Replacements in a nanobody against a DUF6948 domain-containing protein

The target was a DUF6948 domain-containing protein from Alphaproteobacteria.

Target sequence: MSNLDKLTIGEARQLASLFSGALPAQPASGSIQPGARVIVRSRDAGVQYGVLEGYEGSTVHLRDARQMWSWTAAQGGTLIDCARHGVSAGKFSDKADAVTVIGACAIIAVHADAVDSLESRKWK

Starting nanobody sequence: QVQLVESGGGLVQAGGSLRLSCTASGRTFSLVESAWFRQAPGKEREFLATVRWSNGRTYYMDSVKGRFTISRDKGKNTVYLQMDSLKPEDTAVYYCTAAARGTYGYAYWGQGTQVTVSS

Computed backbone of the complex, before any changes:
């Protein structure tokens, strides 16, 4: 059980390839994998957006990261909607080279359509 | 859909340079980000760098920062990876990938190009 909480996307794919046979598989759309953009929700560290480096348990390592202090989803109203559709407003911090979130409760895959708006927000 | 074709791989001596190219075709207007991954035999695929199509902003993993440069040319629908100061541990198959509107993550992958760095 705990080893599955620490698997990288590459490790999960390696396990899947053992069951699928000899031909290598392309990564599935929407996969959470190192290098993918994600939104991370936590109780104590708020909401972080960044490039996933990896995670183990509830600790998530992000690069090129920024805090989403406030947001308005481009459609809908939830953080999942922000990850799916992007944001139309919000106050986001400047980029940090790295953020490690301790006590994350969700890692949310970011849809390609959301990337430009999540990247363009500013504090003001 | 989008198709990606890599080129520019080959054999190079340690300390040398190579430039990889990745030409996109199909619905290239939908491209959001492109990235390079590599995979050495027996190892997991490694994310290296990404470039955003709209404004050219880049991000690099520490393992390649300062040695590799990713860029894109919208007019040619091509992404480049300039690899300098190559080391034997850079030996791998290099994959061009892309995220496009309507997808999650890097949904499109090229077939890969071999880079071999001799000592």
């Amino acid at each position: 059980m705990s080893n599955l909480d620490k698997l990288t996307i590459g490790e999960a794919r390696q396990l899947a390839s053992l069951f699928s046979g000899a031909l290598p598989a392309q990564p599935a759309s929407g996969s959470i994998q190192p290098g993918a953009r994600v939104i991370v929700r936590s109780r104590d560290a708020g909401v972080q957006y960044g490039v996933l480096e990896g995670y183990e348990g509830s600790t998530v390592h992000l690069r090129d990261a920024r805090q989403m202090w406030s947001w308005t989803a481009a459609q809908g109203g939830t953080l999942i909607d922000c990850a799916r559709h992007g944001v139309s407003a919000g106050k986001f911090s400047d980029k940090a080279d790295a953020v490690t979130v301790i006590g994350a409760c969700a890692i949310i895959a970011v849809h390609a359509d959301a990337v430009d708006s999540l990247e363009s927000r500013k504090w003001k | 859909q989008v198709q990606l074709v890599e080129s520019g791989g080959g054999l190079v001596q340690a300390g040398g340079s190579l430039r990889l190219s990745c030409t996109a075709s199909g619905r290239t207007f939908s491209l959001v980000e492109s990235a390079w991954f590599r995979q050495a035999p027996g190892k997991e695929r490694e994310f290296l760098a990404t470039v955003r199509w709209s404004n050219g902003r880049t991000y690099y993993m520490d393992s390649v920062k300062g040695r590799f440069t990713i860029s894109r040319d919208k007019g040619k629908n091509t992404v480049y990876l300039q690899m300098d100061s190559l080391k034997p541990e850079d030996t791998a198959v290099y994959y061009c990938t892309a995220a496009a509107r309507g997808t999650y993550g890097y949904a499109y992958w090229g077939q890969g190009t071999q880079v071999t760095v001799s000592s």

Every structure and outcome described here was computed, and none was measured.

Step 1. With p.Tyr104Gly in CDR3, predicted binding was far weaker than for the starting design, which remained the parent. Binder Tyr104 had rested against target Gly30, Ala109, Val110 and His111 and made backbone hydrogen bonds to Ser29 and Gly30. The variant could not be placed reliably, perhaps because glycine removed all side-chain packing and loosened the loop.

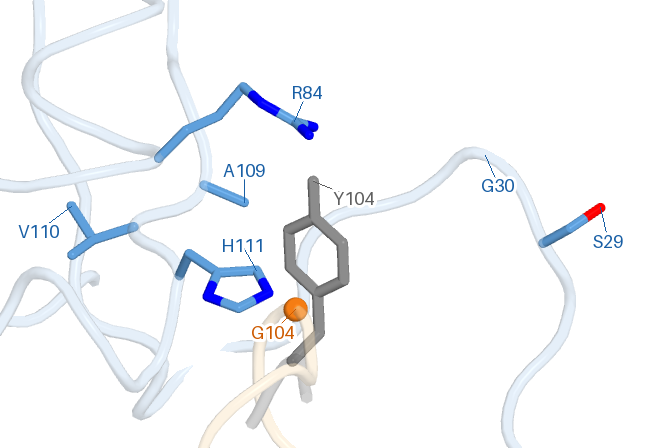
Close-up of p.Tyr104Gly, with the old side chain in gray, the new residue in orange and target residues, including Ala109, Val110 and His111, in blue. Only one of the repeated predictions is pictured each time, with dashes for its possible hydrogen bonds; the text counts only contacts that most of the models share.

Step 2. The CDR2 replacement p.Ser54Lys outperformed the parent in silico and was carried forward. Serine had hydrogen-bonded to target Asp116, whereas lysine only grazed it. A positive charge near that carboxylate may have been favorable, but the contacts alone did not explain the gain.

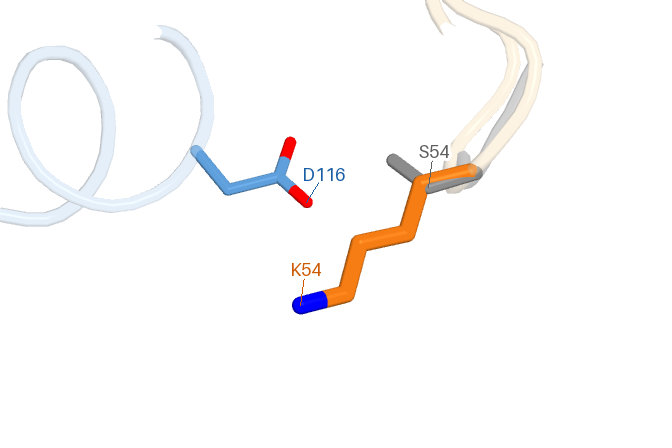
The p.Ser54Lys site beside target Asp116, with the old binder laid onto the new pose.

Step 3. In CDR3, p.Arg101Ser left predicted binding about the same and was not kept. Arginine had leaned on target Asp113 and formed a salt bridge with Asp116; serine hydrogen-bonded to Asp113 instead. The pose shifted, and binder Tyr59 traded packing against target Val51 for Asp64. These exchanges apparently balanced out.

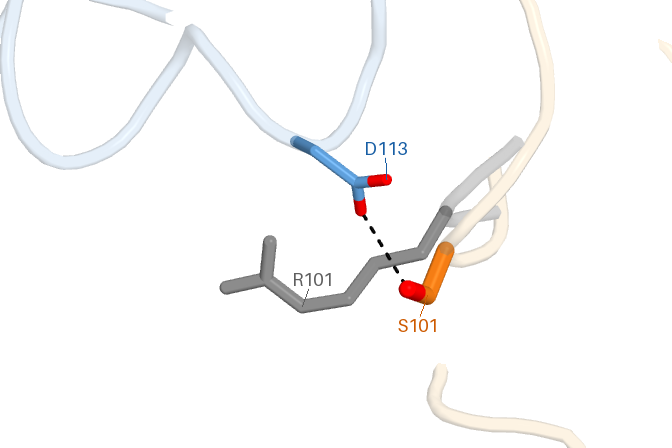
The p.Arg101Ser site beside target Asp113, with the old binder laid onto the new pose.

Step 4. The p.Gly102Lys variant was expected to be a much weaker binder and was dropped. This CDR3 glycine had made a backbone hydrogen bond to target Asp113, and with lysine no dependable binding arrangement emerged. The loop may have lacked room for a long side chain, or needed a backbone shape that glycine adopts most easily.

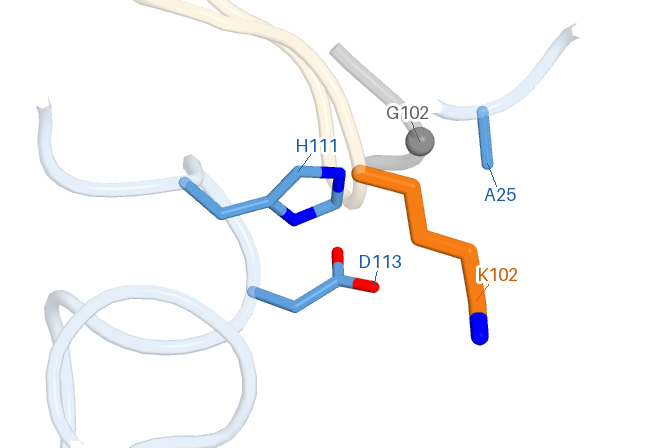
The p.Gly102Lys variant laid onto the parent's pose, near target Ala25, His111 and Asp113.

Step 5. Introducing p.Arg57Asn in CDR2 made little difference in silico, so the parent stood. Arginine had formed a salt bridge with target Asp64 but also lay near the positive charge of target Lys95. Asparagine made no lasting contact, and losing an attraction together with a repulsion plausibly came out even.

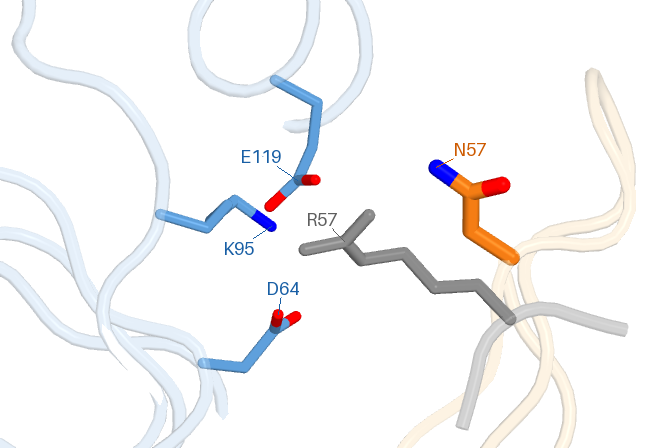
Target Asp64, Lys95 and Glu119 around p.Arg57Asn.

Step 6. Together, the CDR3 replacements p.Ala100Leu and p.Tyr104Glu were expected to hurt greatly, and neither was kept. Binder Ala100 had only brushed target Ala112, while binder Tyr104 had covered target Ala109, Val110 and His111. The variant had no trustworthy pose. A carboxylate would probably suit that largely nonpolar patch poorly, although the leucine could also have been responsible.

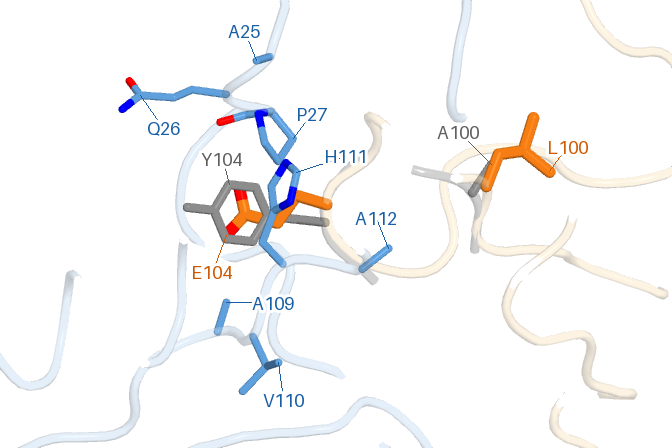
The variant with p.Ala100Leu and p.Tyr104Glu laid onto the parent's pose, near target Pro27, Ala109, Val110, His111 and Ala112.

Step 7. Combining p.Arg52Leu in CDR2 with p.Arg101Lys in CDR3 gave stronger predicted binding and a new parent. Both arginines had formed salt bridges with target Asp116, and both bridges disappeared. Leucine still lay against target Glu119 and lysine against target Asp113, while binder Arg57 gained packing with target Lys95. The bridges thus seemed dispensable, but neither replacement could be credited alone.

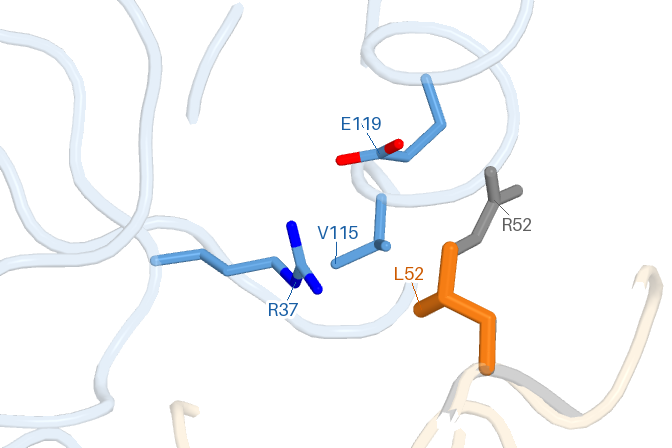
The p.Arg52Leu site near target Arg37, Val115 and Glu119, with the old binder laid onto the new pose.

Step 8. The CDR3 variant p.Gly102Arg underperformed by a wide margin in silico and was discarded. Its backbone hydrogen bond to target Asp113 survived, but the pose moved: binder Tyr59 lost its hydrogen bond to target Arg63, and binder Tyr104 lost contact with target Arg84. As with lysine, a long side chain here seemed hard to accommodate, even with an acidic target residue nearby.

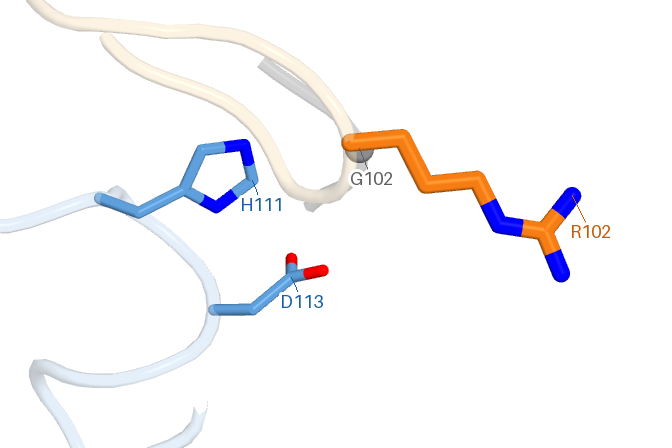
The p.Gly102Arg site near target His111 and Asp113, with the old binder laid onto the new pose.

Step 9. Predicted binding weakened with p.Arg57Ile in CDR2, and the parent was retained. Isoleucine made no persistent contact, giving up the salt bridge to target Asp64 along with both the packing and the repulsion at target Lys95. Asparagine had also lacked contacts yet was tolerated in an earlier parent, so a nonpolar side chain may have been less suited to these charged surroundings.

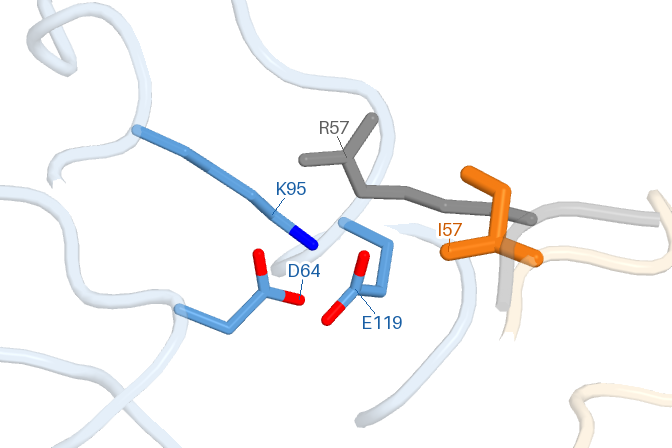
Close-up of p.Arg57Ile with target Asp64, Lys95 and Glu119.

Step 10. A variant carrying p.Tyr59Glu in CDR2 and p.Ala100Trp in CDR3 was expected to be a far weaker binder and was set aside. Binder Tyr59 had lain across target Val51, Arg63 and Asp64 and hydrogen-bonded to Arg63, whereas binder Ala100 had scarcely reached target Ala112. No reliable pose was found. Loss of the ring, a negative charge beside target Asp64 or crowding by tryptophan could each have contributed.

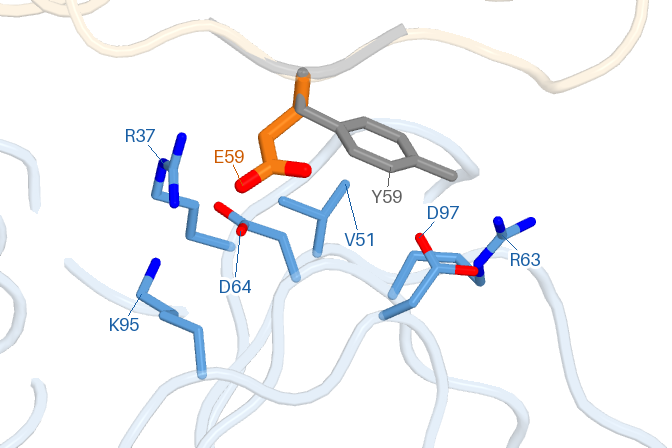
The p.Tyr59Glu site laid onto the parent's pose, among target residues including Val51, Arg63, Asp64 and Asp97.

Step 11. The CDR3 replacement p.Tyr106Asp was expected to hurt and was not adopted. Tyrosine had sat against target Gly35 and hydrogen-bonded to its backbone. Aspartate bonded to target Gln33 instead, and binder Tyr104 lost contact with target Arg84. Glycine leaves the backbone accessible to a flat ring, and a short, charged side chain probably could not cover that surface.

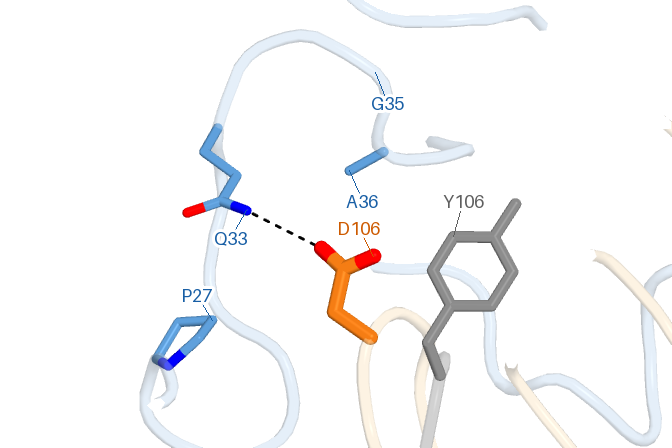
Target Pro27, Gln33, Gly35 and Ala36 around p.Tyr106Asp.

Step 12. With p.Lys54Arg in CDR2 and p.Gly102Gln in CDR3, predicted binding was much weaker, and both were dropped. In the parent, Lys54 had lightly touched target Asp116, and the Gly102 backbone had bonded to target Asp113. The variant's placement was too uncertain to interpret. Steps 4 and 8 made loss of the glycine the likelier cause, although the arginine was not tested alone.

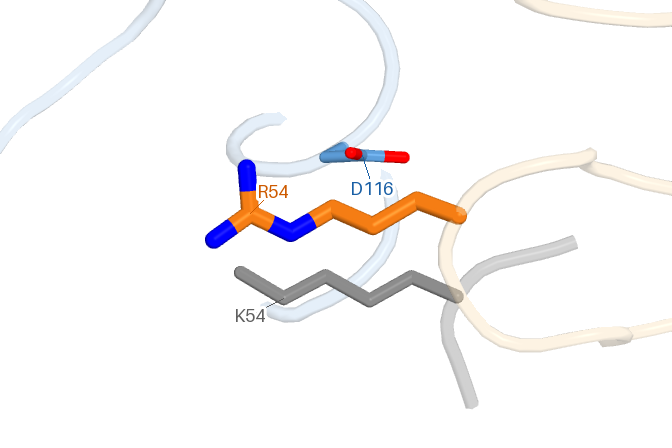
Close-up of p.Lys54Arg with target Asp116.

Step 13. The CDR3 variant p.Thr103Ser roughly matched the parent in silico and did not replace it. Both residues made the same backbone hydrogen bonds to target His111 and Ala112. This position appeared to work through its main chain, with little need for threonine's methyl group.

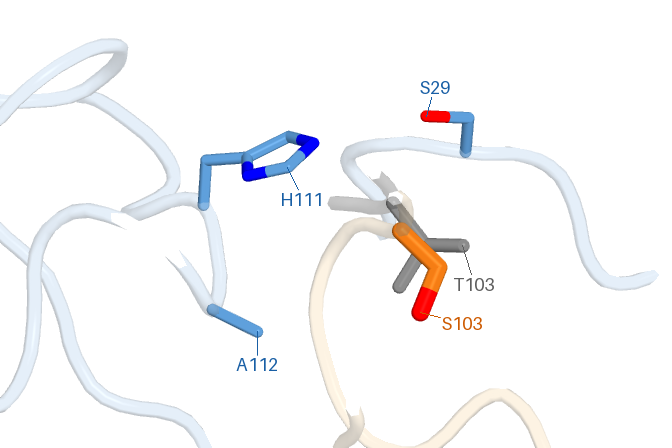
Target Ser29, His111 and Ala112 around p.Thr103Ser.

Step 14. Predicted binding was essentially unchanged by p.Tyr104Val in CDR3, and tyrosine stayed. It had contacted target Gly30, Arg84, Ala109, Val110 and His111, with a backbone hydrogen bond to Ser29. Valine kept only the His111 packing, and binder Thr103 lost its backbone bond to that residue. The contacts did not explain why these losses cost so little, but comparison with glycine suggested that a modest hydrophobic side chain could suffice.

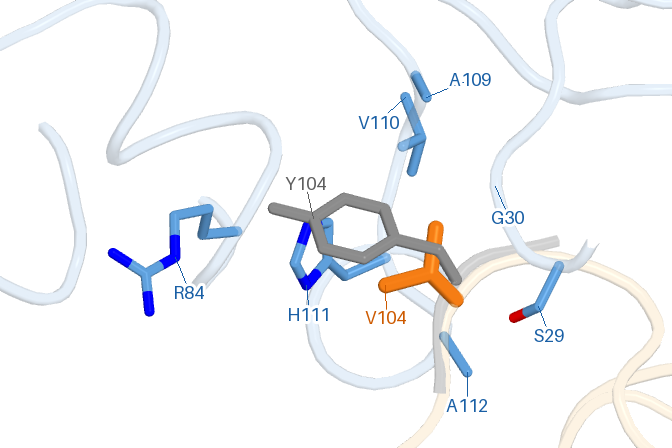
Close-up of p.Tyr104Val among target residues including Gly30, Arg84, Ala109, Val110 and His111.

Step 15. The CDR2 variant p.Arg57Tyr was expected to be a stronger binder and became the parent. Where arginine had paired with target Asp64 while facing the like charge of target Lys95, tyrosine hydrogen-bonded to both and rested against Asp64. Its neutral hydroxyl, able to donate and accept, probably suited this pair of opposite charges. Binder Tyr59 also gained hydrogen bonds to the side chain and backbone of target Asp97, and binder Met61 met target Arg63. Packing was lost between binder Phe47 and target Pro34, and between binder Tyr104 and target Arg84.

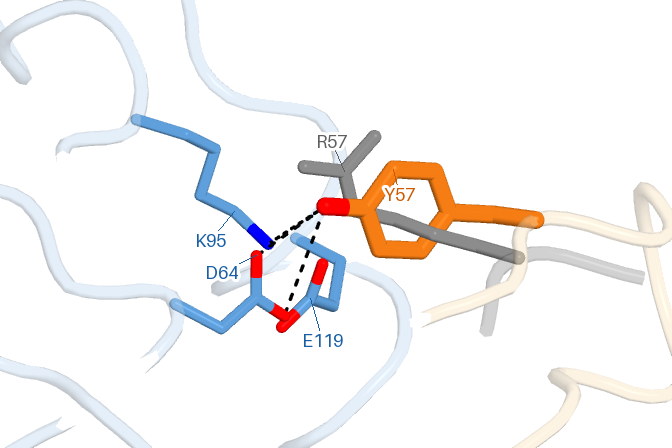
Target Asp64, Lys95 and Glu119 around p.Arg57Tyr.

Step 16. At the same position, p.Tyr57Asp underperformed in silico and was not kept. Tyrosine's contacts with target Asp64 and Lys95 vanished, and the new carboxylate lay near target Glu119, a likely source of repulsion. Binder Tyr59 lost its bonds to target Asp97 and met target Val51, binder Phe47 swapped target Val51 for Pro34, and binder Leu52 reached target Arg37. That new packing apparently did not compensate.

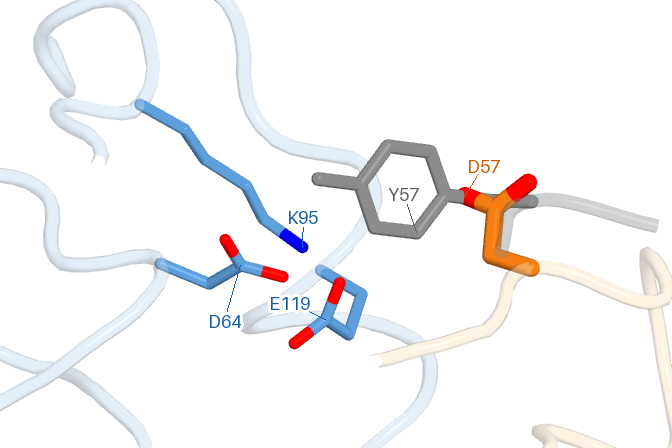
Close-up of p.Tyr57Asp with target Asp64, Lys95 and Glu119.

The best design was the one from step 15, carrying p.Arg52Leu, p.Ser54Lys, p.Arg57Tyr and p.Arg101Lys. It far outperformed the starting nanobody in silico, and its interface was predicted with confidence.

Final nanobody sequence: QVQLVESGGGLVQAGGSLRLSCTASGRTFSLVESAWFRQAPGKEREFLATVLWKNGYTYYMDSVKGRFTISRDKGKNTVYLQMDSLKPEDTAVYYCTAAAKGTYGYAYWGQGTQVTVSS

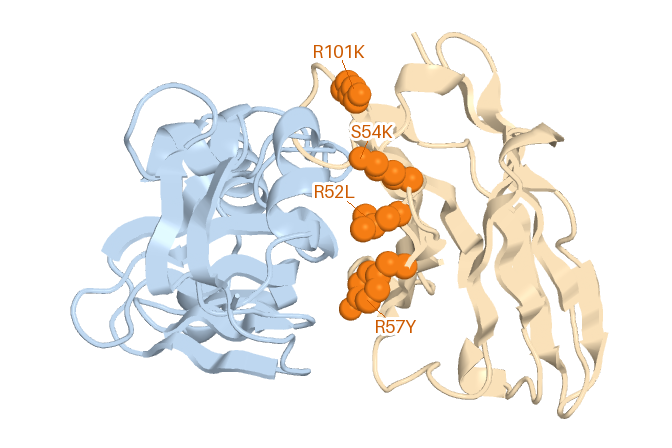
The whole final complex, with the target in pale blue, the binder in pale orange and side chains that differ from the start as orange spheres.

In CDR3, the predictions favored glycine at binder position 102, with its backbone bonded to target Asp113, followed by threonine or serine for main-chain bonds to target His111 and Ala112. Binder position 104 accepted tyrosine or valine against target His111, and at 106 tyrosine was preferred to aspartate beside target Gly35.

In CDR2, they favored a neutral, hydrogen-bonding ring at binder position 57, between target Asp64 and Lys95, with binder Tyr59 retained against target Arg63, Asp64 and Asp97. Binder Lys54 suited the neighborhood of target Asp116, while binder Leu52 and CDR3 Lys101 were supported only as a pair. Several binder positions carried part of the interface without being tested, among them hydrophobic Val32 against target Ala112 and Val115, aromatic Phe47 against target Gly35 and Val51, and acidic Glu33 and Asp62 in salt bridges with target Arg37 and Arg63, respectively.

The predictions argued against long side chains at binder position 102, glycine at 104, aspartate at 57 or 106, and isoleucine at 57. Glutamate at 59 or 104 and bulky residues at 100 also looked risky, though they were tried only in combination.